The target was the head-to-tail stopper from Collinsella aerofaciens.

Target sequence: MPMAGIPTETVTVISRKTVYDDLHEPVSEAVAERDVDAVVAPGATADLDASRPEGATVAYTVHLPRDMAGIRLKGCSVRVRGEELRVVGDPRPYAPEACPGRWCYPVELEAADG

Starting minibinder sequence: PSEPELYERALAEDLSGAPKAIKKDPKPFANFFIFLVRLILENEKLRPYKKNIVRVLDKLFRKLEGKVSPKIEKKMRKTLEEYKNS

The two are predicted to dock like this:
């Protein structure tokens, strides 16, 4: 077992955008992917007062590192353990003083609807 | 120091910011505590270090007791007890 404390794993942040022609007709999809180390656990955050959209079922919560804090993830997806899942809502990083180490950016990932 | 004690120190060091974070706002750290316990519970490679990990988690739980809503505290306790009994 490595002597690092909190275990991490690599996840892939995925941005998909529709590309339009001069007549505003969709012609293709632009896809950007970025691999990042994250702390991953199943399920939602424990915040019972969370303003999560109704009906969303959270498969995983990931905590992204501090260097991702400037990146807006609304509308993005994250591939975790081979599964591509949509980002719930518009996640925000913790305030710097409330950050438990470098894992400042909690992101909830939506399960496929069942 | 034994391998479990070395891991205990590494985990405690990763969490050494906890007192300052809890003083600023205990709610984000309480959410992270529940997340962390579940992550640890599901990592079979950490099973040999369970006793040492419990010591760290108990200390963190005590720092959070009384500082968050009863609902959050109950969830923290339930999750920690689930780990202890695993």
């Amino acid at each position: 077992m490595p002597m690092a404390g909190i275990p991490t794993e690599t996840v892939t942040v995925i941005s998909r955008k529709t590309v339009y022609d001069d007549l505003h007709e969709p012609v293709s999809e632009a896809v950007a992917e970025r691999d990042v180390d994250a702390v991953v656990a199943p399920g939602a955050t424990a915040d019972l007062d969370a303003s999560r959209p109704e009906g969303a079922t959270v498969a995983y919560t990931v905590h992204l590192p501090r260097d991702m804090a400037g990146i807006r993830l609304k509308g993005c997806s994250v591939r975790v353990r081979g599964e591509e899942l949509r980002v719930v809502g518009d996640p925000r990083p913790y305030a710097p003083e409330a950050c438990p180490g470098r894992w400042c950016y909690p992101v909830e990932l939506e399960a496929a609807d069942g | 120091p034994s391998e479990p004690e070395l891991y205990e120190r590494a985990l405690a060091e990763d969490l050494s910011g906890a007192p300052k974070a809890i003083k600023k706002d205990p709610k984000p750290f309480a959410n992270f505590f529940i997340f962390l316990v579940r992550l640890i519970l599901e990592n079979e490679k950490l099973r040999p270090y369970k006793k040492n990990i419990v010591r760290v988690l108990d200390k963190l739980f005590r720092k959070l007791e009384g500082k968050v809503s009863p609902k959050i505290e109950k969830k923290m306790r339930k999750t920690l007890e689930e780990y202890k009994n695993s």

All structures, and the effect of every sequence change, were computed rather than measured.

The first mutant combined F32R and L39K in the binder's second helix. The starting design, our incumbent, had no reliable placement on the target, so its residues had no assignable contacts. In this mutant, the binder's predicted hold was weaker. It had no reliable placement either; trading two hydrophobic side chains for positive charges may have been costly.

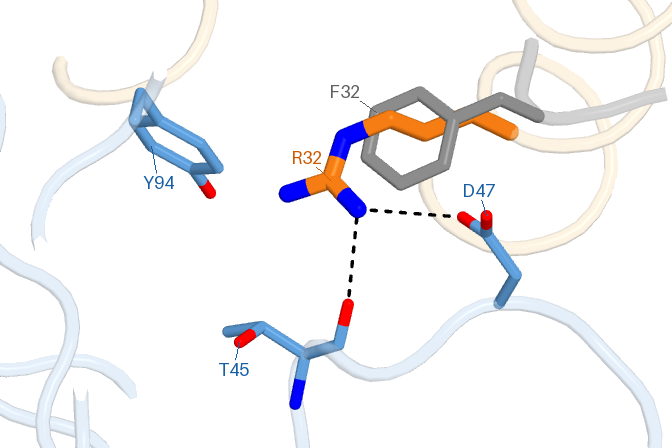
F32R near target T45, D47 and Y94, with the old binder overlaid on the new pose (old side chain gray, new orange, target residues blue). The close-ups each come from a single predicted structure, whose polar contacts are dashed; the text follows the consensus of the predictions, so the two can differ.

Next came I72L, which reshaped a hydrophobic side chain in the binder's fourth helix. Per the model, it probably lowered affinity. The pose stayed uncertain, so contacts offered no explanation.

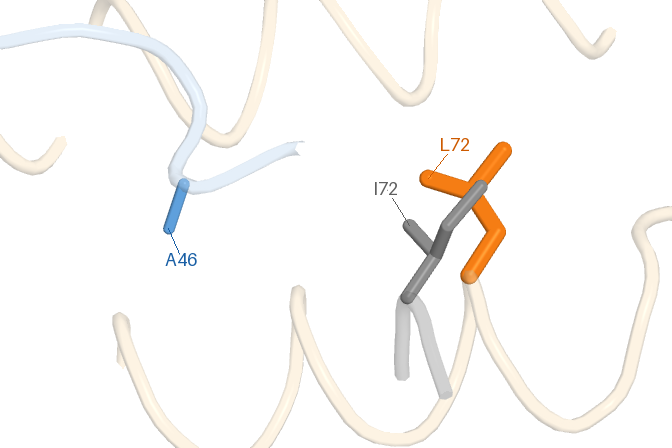
Binder I72L beside target A46.

Y7I and E42Y removed an aromatic ring from the binder's first helix and added one to the second. So here was the deal: this mutant was predicted to bind worse. Neither new residue could be placed with confidence.

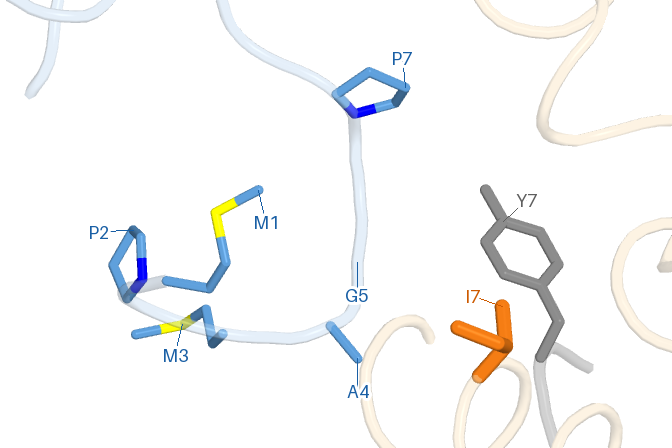
Binder Y7I with target M3, A4, G5 and P7.

P28N replaced a proline in the binder's second helix with a small polar residue. Judged against the incumbent, it conferred diminished predicted binding. With no dependable pose, the cause remained open.

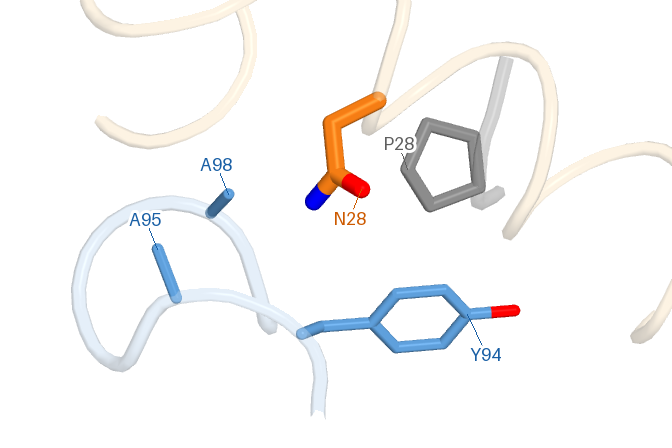
Binder P28N near target Y94, A95 and A98.

N31R put a long, positive side chain on that same helix. The binder's modelled hold was essentially unchanged, and the incumbent stayed. R31 rested against target L48 and formed a salt bridge with D49, a sensible charge pairing that brought no evident gain.

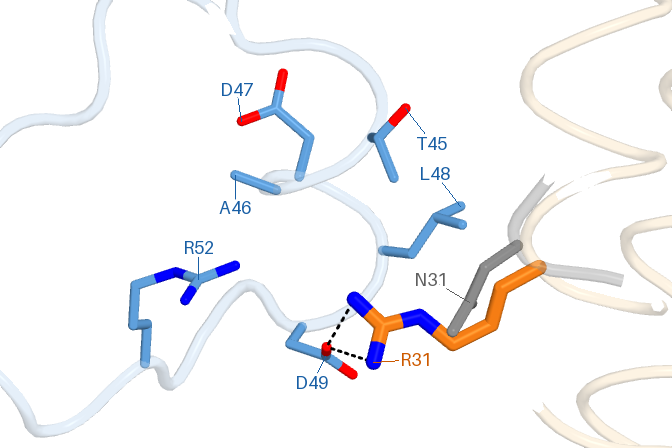
Binder N31R with target A46, D47, L48 and D49.

E3D and D14G shortened one acidic side chain in the binder's first helix and removed another. According to the model, they probably reduced affinity. No clear pose emerged, though glycine may have loosened the helix.

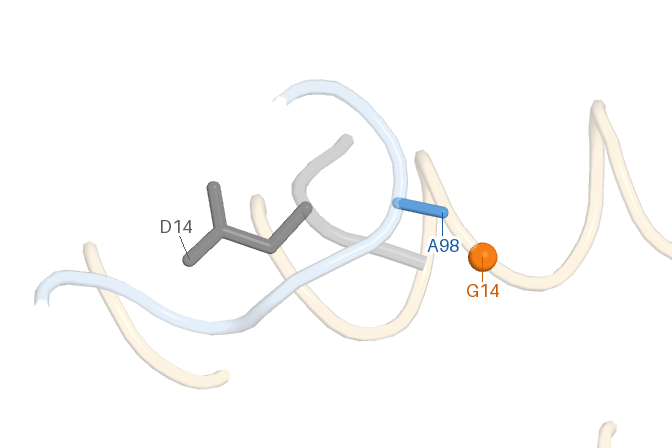
D14G and target A98, with the old binder overlaid on the new pose.

P28A in the binder's second helix came with Y49F, which removed a hydroxyl in a loop. Here was the story: the mutant was predicted to bind about the same. Its placement remained unresolved, and neither substitution was kept.

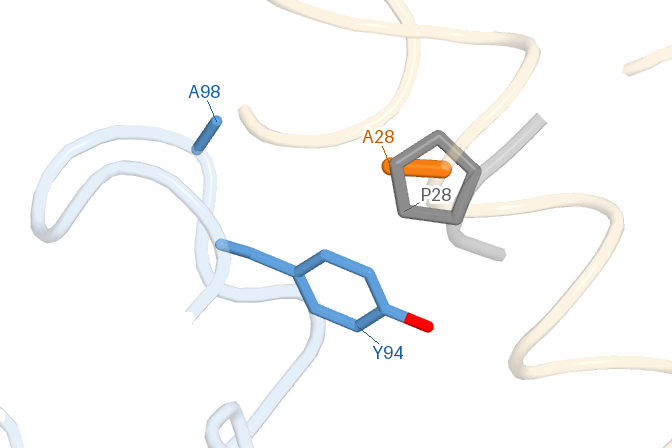
Binder P28A near target Y94 and A98.

N31R then appeared with A10H, a larger side chain in the binder's first helix. Set against the incumbent, the pair conferred no real change in computed binding. This time R31 had no trustworthy contacts, nor did H10, and the starting design stayed.

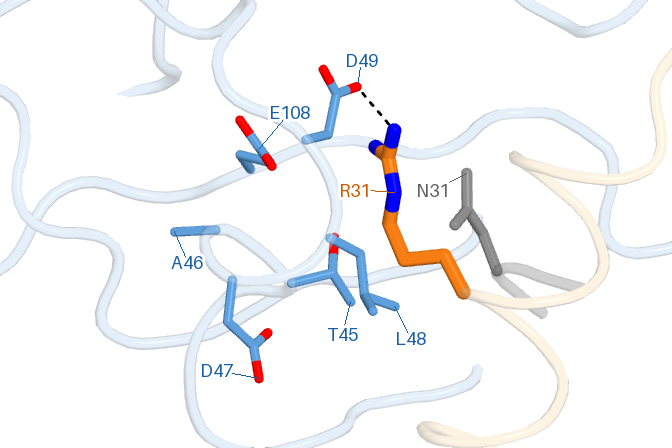
Binder N31R among target D47, L48, D49 and E108.

L39A trimmed a leucine in the binder's second helix to a methyl group. In this mutant, the predicted hold was far stronger, and it became the incumbent. The binder now had a defined pose, with A39 just grazing the target strand at V39, V40 and A41. Leucine had probably been too bulky to let the helix settle there.

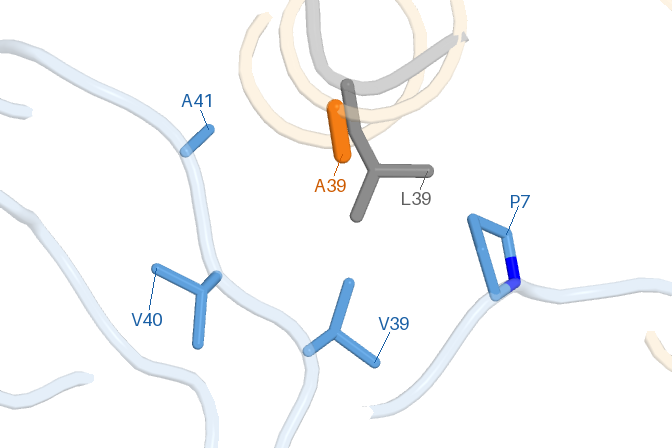
Binder L39A facing target P7, V39, V40 and A41.

On that background, A39Y enlarged the alanine, while L46M changed a binder loop residue lying against target P7. Per the model, affinity probably fell sharply. M46 still met P7, but Y39 found no consistent partner. Binder F35 lost target V40 and binder E42 lost target P42 and R81, although binder K27 gained a salt bridge to target D49. The ring may have pushed the helix off the strand.

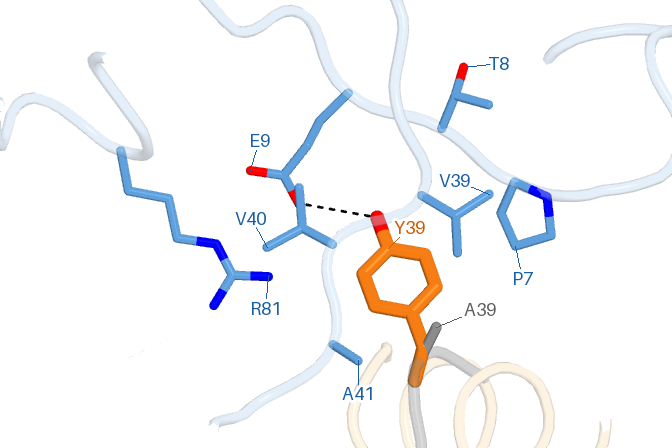
Binder A39Y with target V39, V40, A41 and R81.

D14L and F29V came next. Binder D14 had hydrogen-bonded to the backbone of target G5 and I6, and binder F29 had leaned on target P100. The upshot was that this mutant was predicted to bind far worse, with no settled pose. Leucine's side chain cannot make those bonds and valine has less reach than phenylalanine, so either could have been responsible.

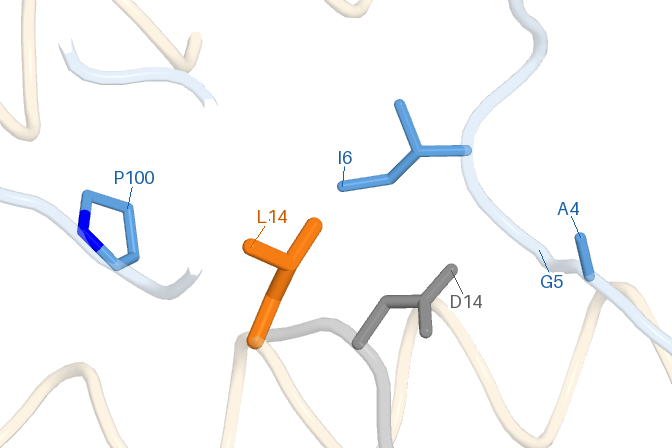
D14L near target G5 and I6, with the mutant overlaid on the earlier pose.

F29Y added a hydroxyl to the ring touching target P100, and A39K lengthened the residue skimming target V39 to A41. Judged against the incumbent, they conferred greatly diminished predicted binding. The pose again became uncertain. Crowding at binder position 39 would fit, although F29Y was never tested alone.

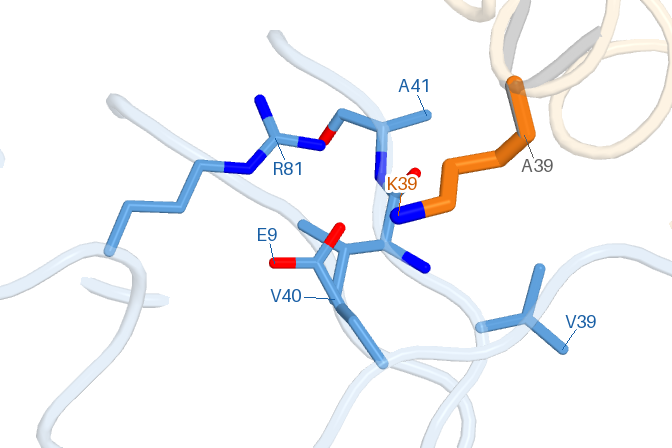
A39K near target V39, V40 and A41, with the mutant overlaid on the earlier pose.

K24A shortened a first-helix residue that touched target E97, and I72L changed one with no consistent target contact. The binder's modelled hold was stronger, and both were carried forward. A24 still met E97, L72 brushed target A46, and binder N31 lost a hydrogen bond to target D47. Those contacts did not explain the gain, and I72L alone had fared worse on the starting design.

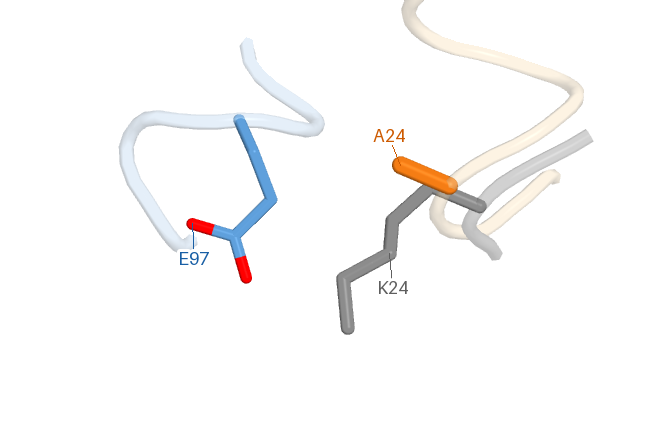
Binder K24A beside target E97.

P28N and N31R were then combined. Binder P28 had nestled against target Y94, A98 and P100, while binder N31 had grazed target A46, D47 and Y94. Per the model, the pair probably boosted affinity, and it joined the incumbent. N28 kept only Y94, and R31 just reached A46. Elsewhere, binder G17 gained a backbone hydrogen bond with target P100, binder A21 met the same proline, and binder L15 met target I6, while binder F32 lost target I6 and W103. The first helix may have seated more closely. Neither substitution had helped the starting design alone, so background or pairing apparently mattered.

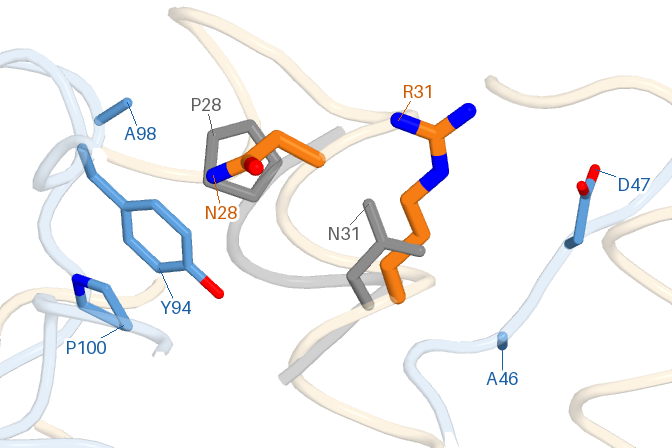
Binder P28N and N31R with target A46, D47, Y94, A98 and P100.

A24K restored the lysine beside target E97, while E42A removed a glutamate that lay against target P42 and formed a salt bridge with R81. So here was the deal: the mutant was expected to bind worse. K24 touched target E97 and A98, A42 hardly reached P42, and binder G17 lost its backbone bond. Losing the salt bridge was a plausible cause, but the lysine could have contributed.

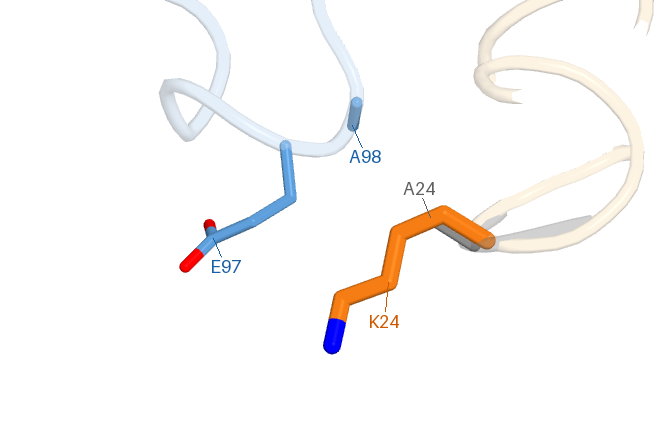
Binder A24K beside target E97 and A98.

D14E lengthened the acid bonded to target G5 and I6, and G17E replaced the glycine bonded to target P100. Relative to the incumbent, they conferred no appreciable change in predicted binding and were not kept. E14 retained its bonds and added one to target W103, while E17 lay against P100 without the backbone bond. Binder I40 lost target P7, and binder K71 lost its salt bridge to target D49. Gains and losses may have cancelled.

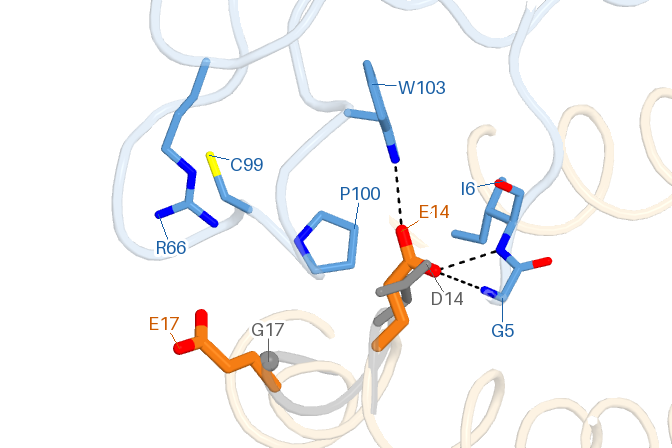
Binder D14E and G17E with target G5, I6, P100 and W103.

L11N altered a first-helix leucine resting on target G5 and I6, and E42W replaced the glutamate paired with target R81. The binder's computed hold was far weaker. N11 touched G5 and bonded to the I6 backbone, while W42 lay against target P42 and R81 without a salt bridge. Binder Y7 and D14 each lost an interaction with target G5, and binder K71 lost its salt bridge. The new contacts probably could not replace hydrophobic packing and charge pairing.

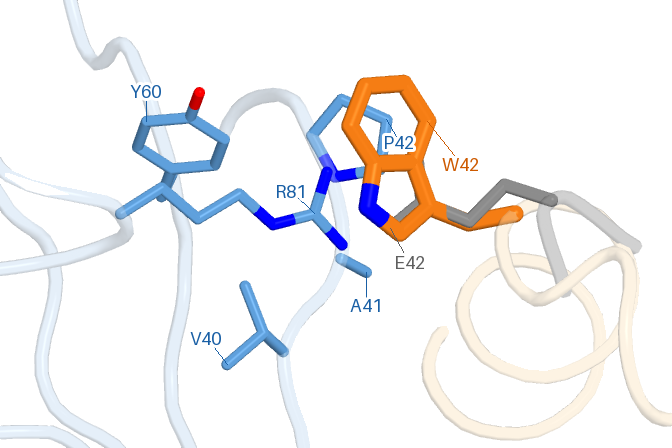
Binder E42W with target P42, Y60 and R81.

A10E changed a first-helix alanine lightly touching target M3, A4 and G5, while D14E again extended the acid bonded to target G5 and I6. Per the model, they probably did not alter affinity, and the incumbent stayed. E10 met target A4, and E14 bonded to target I6 and W103 but no longer G5. Binder A24 gained target A98 as binder I40 lost target P7. Either acid seemed acceptable at position 14.

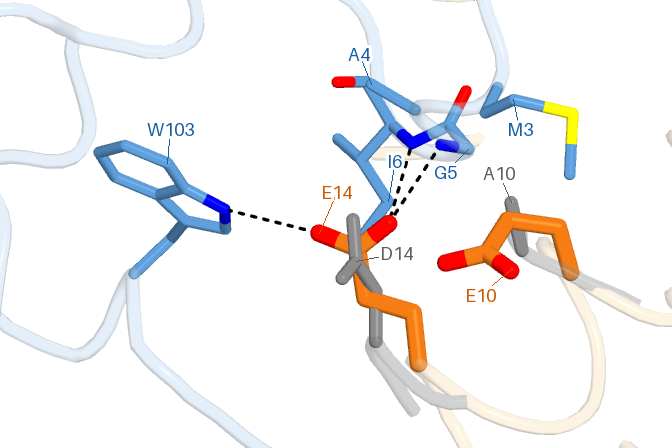
Binder A10E and D14E with target M3, A4, G5, I6 and W103.

The best design overall carried K24A, P28N, N31R, L39A and I72L. It had a confidently modelled interface and was predicted to bind far better than the start.

Its sequence: PSEPELYERALAEDLSGAPKAIKADPKNFARFFIFLVRAILENEKLRPYKKNIVRVLDKLFRKLEGKVSPKLEKKMRKTLEEYKNS

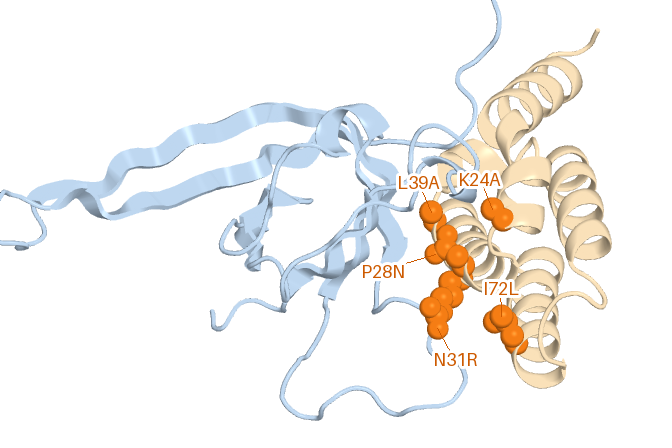
The whole final complex, with the target pale blue, the binder pale orange and side chains that differ from the start as orange spheres.

So what did this target want? Most clearly, the predictions favored a small side chain at binder position 39, facing the target strand V39 to A41, where binder F35 also packed. Other hydrophobic binder residues spread across the interface: L11, L15 and L36 on target I6, I40 and L46 on target P7, A21, F29 and F32 on target P100, and L72 on target L48. Several were never varied, so their roles rested on the modelled structure alone.

The favored polar pattern was an acid at binder position 14 for the target backbone at G5 and I6, glutamate at 42 for target R81, and lysine at 71 near target D49. Binder A24 with L72, and N28 with R31, earned support only as pairs.

The predictions argued against bulk at binder position 39. Less certainly, because these substitutions came in pairs, they also argued against removing the acids at 14 and 42, making position 11 polar, or replacing F29.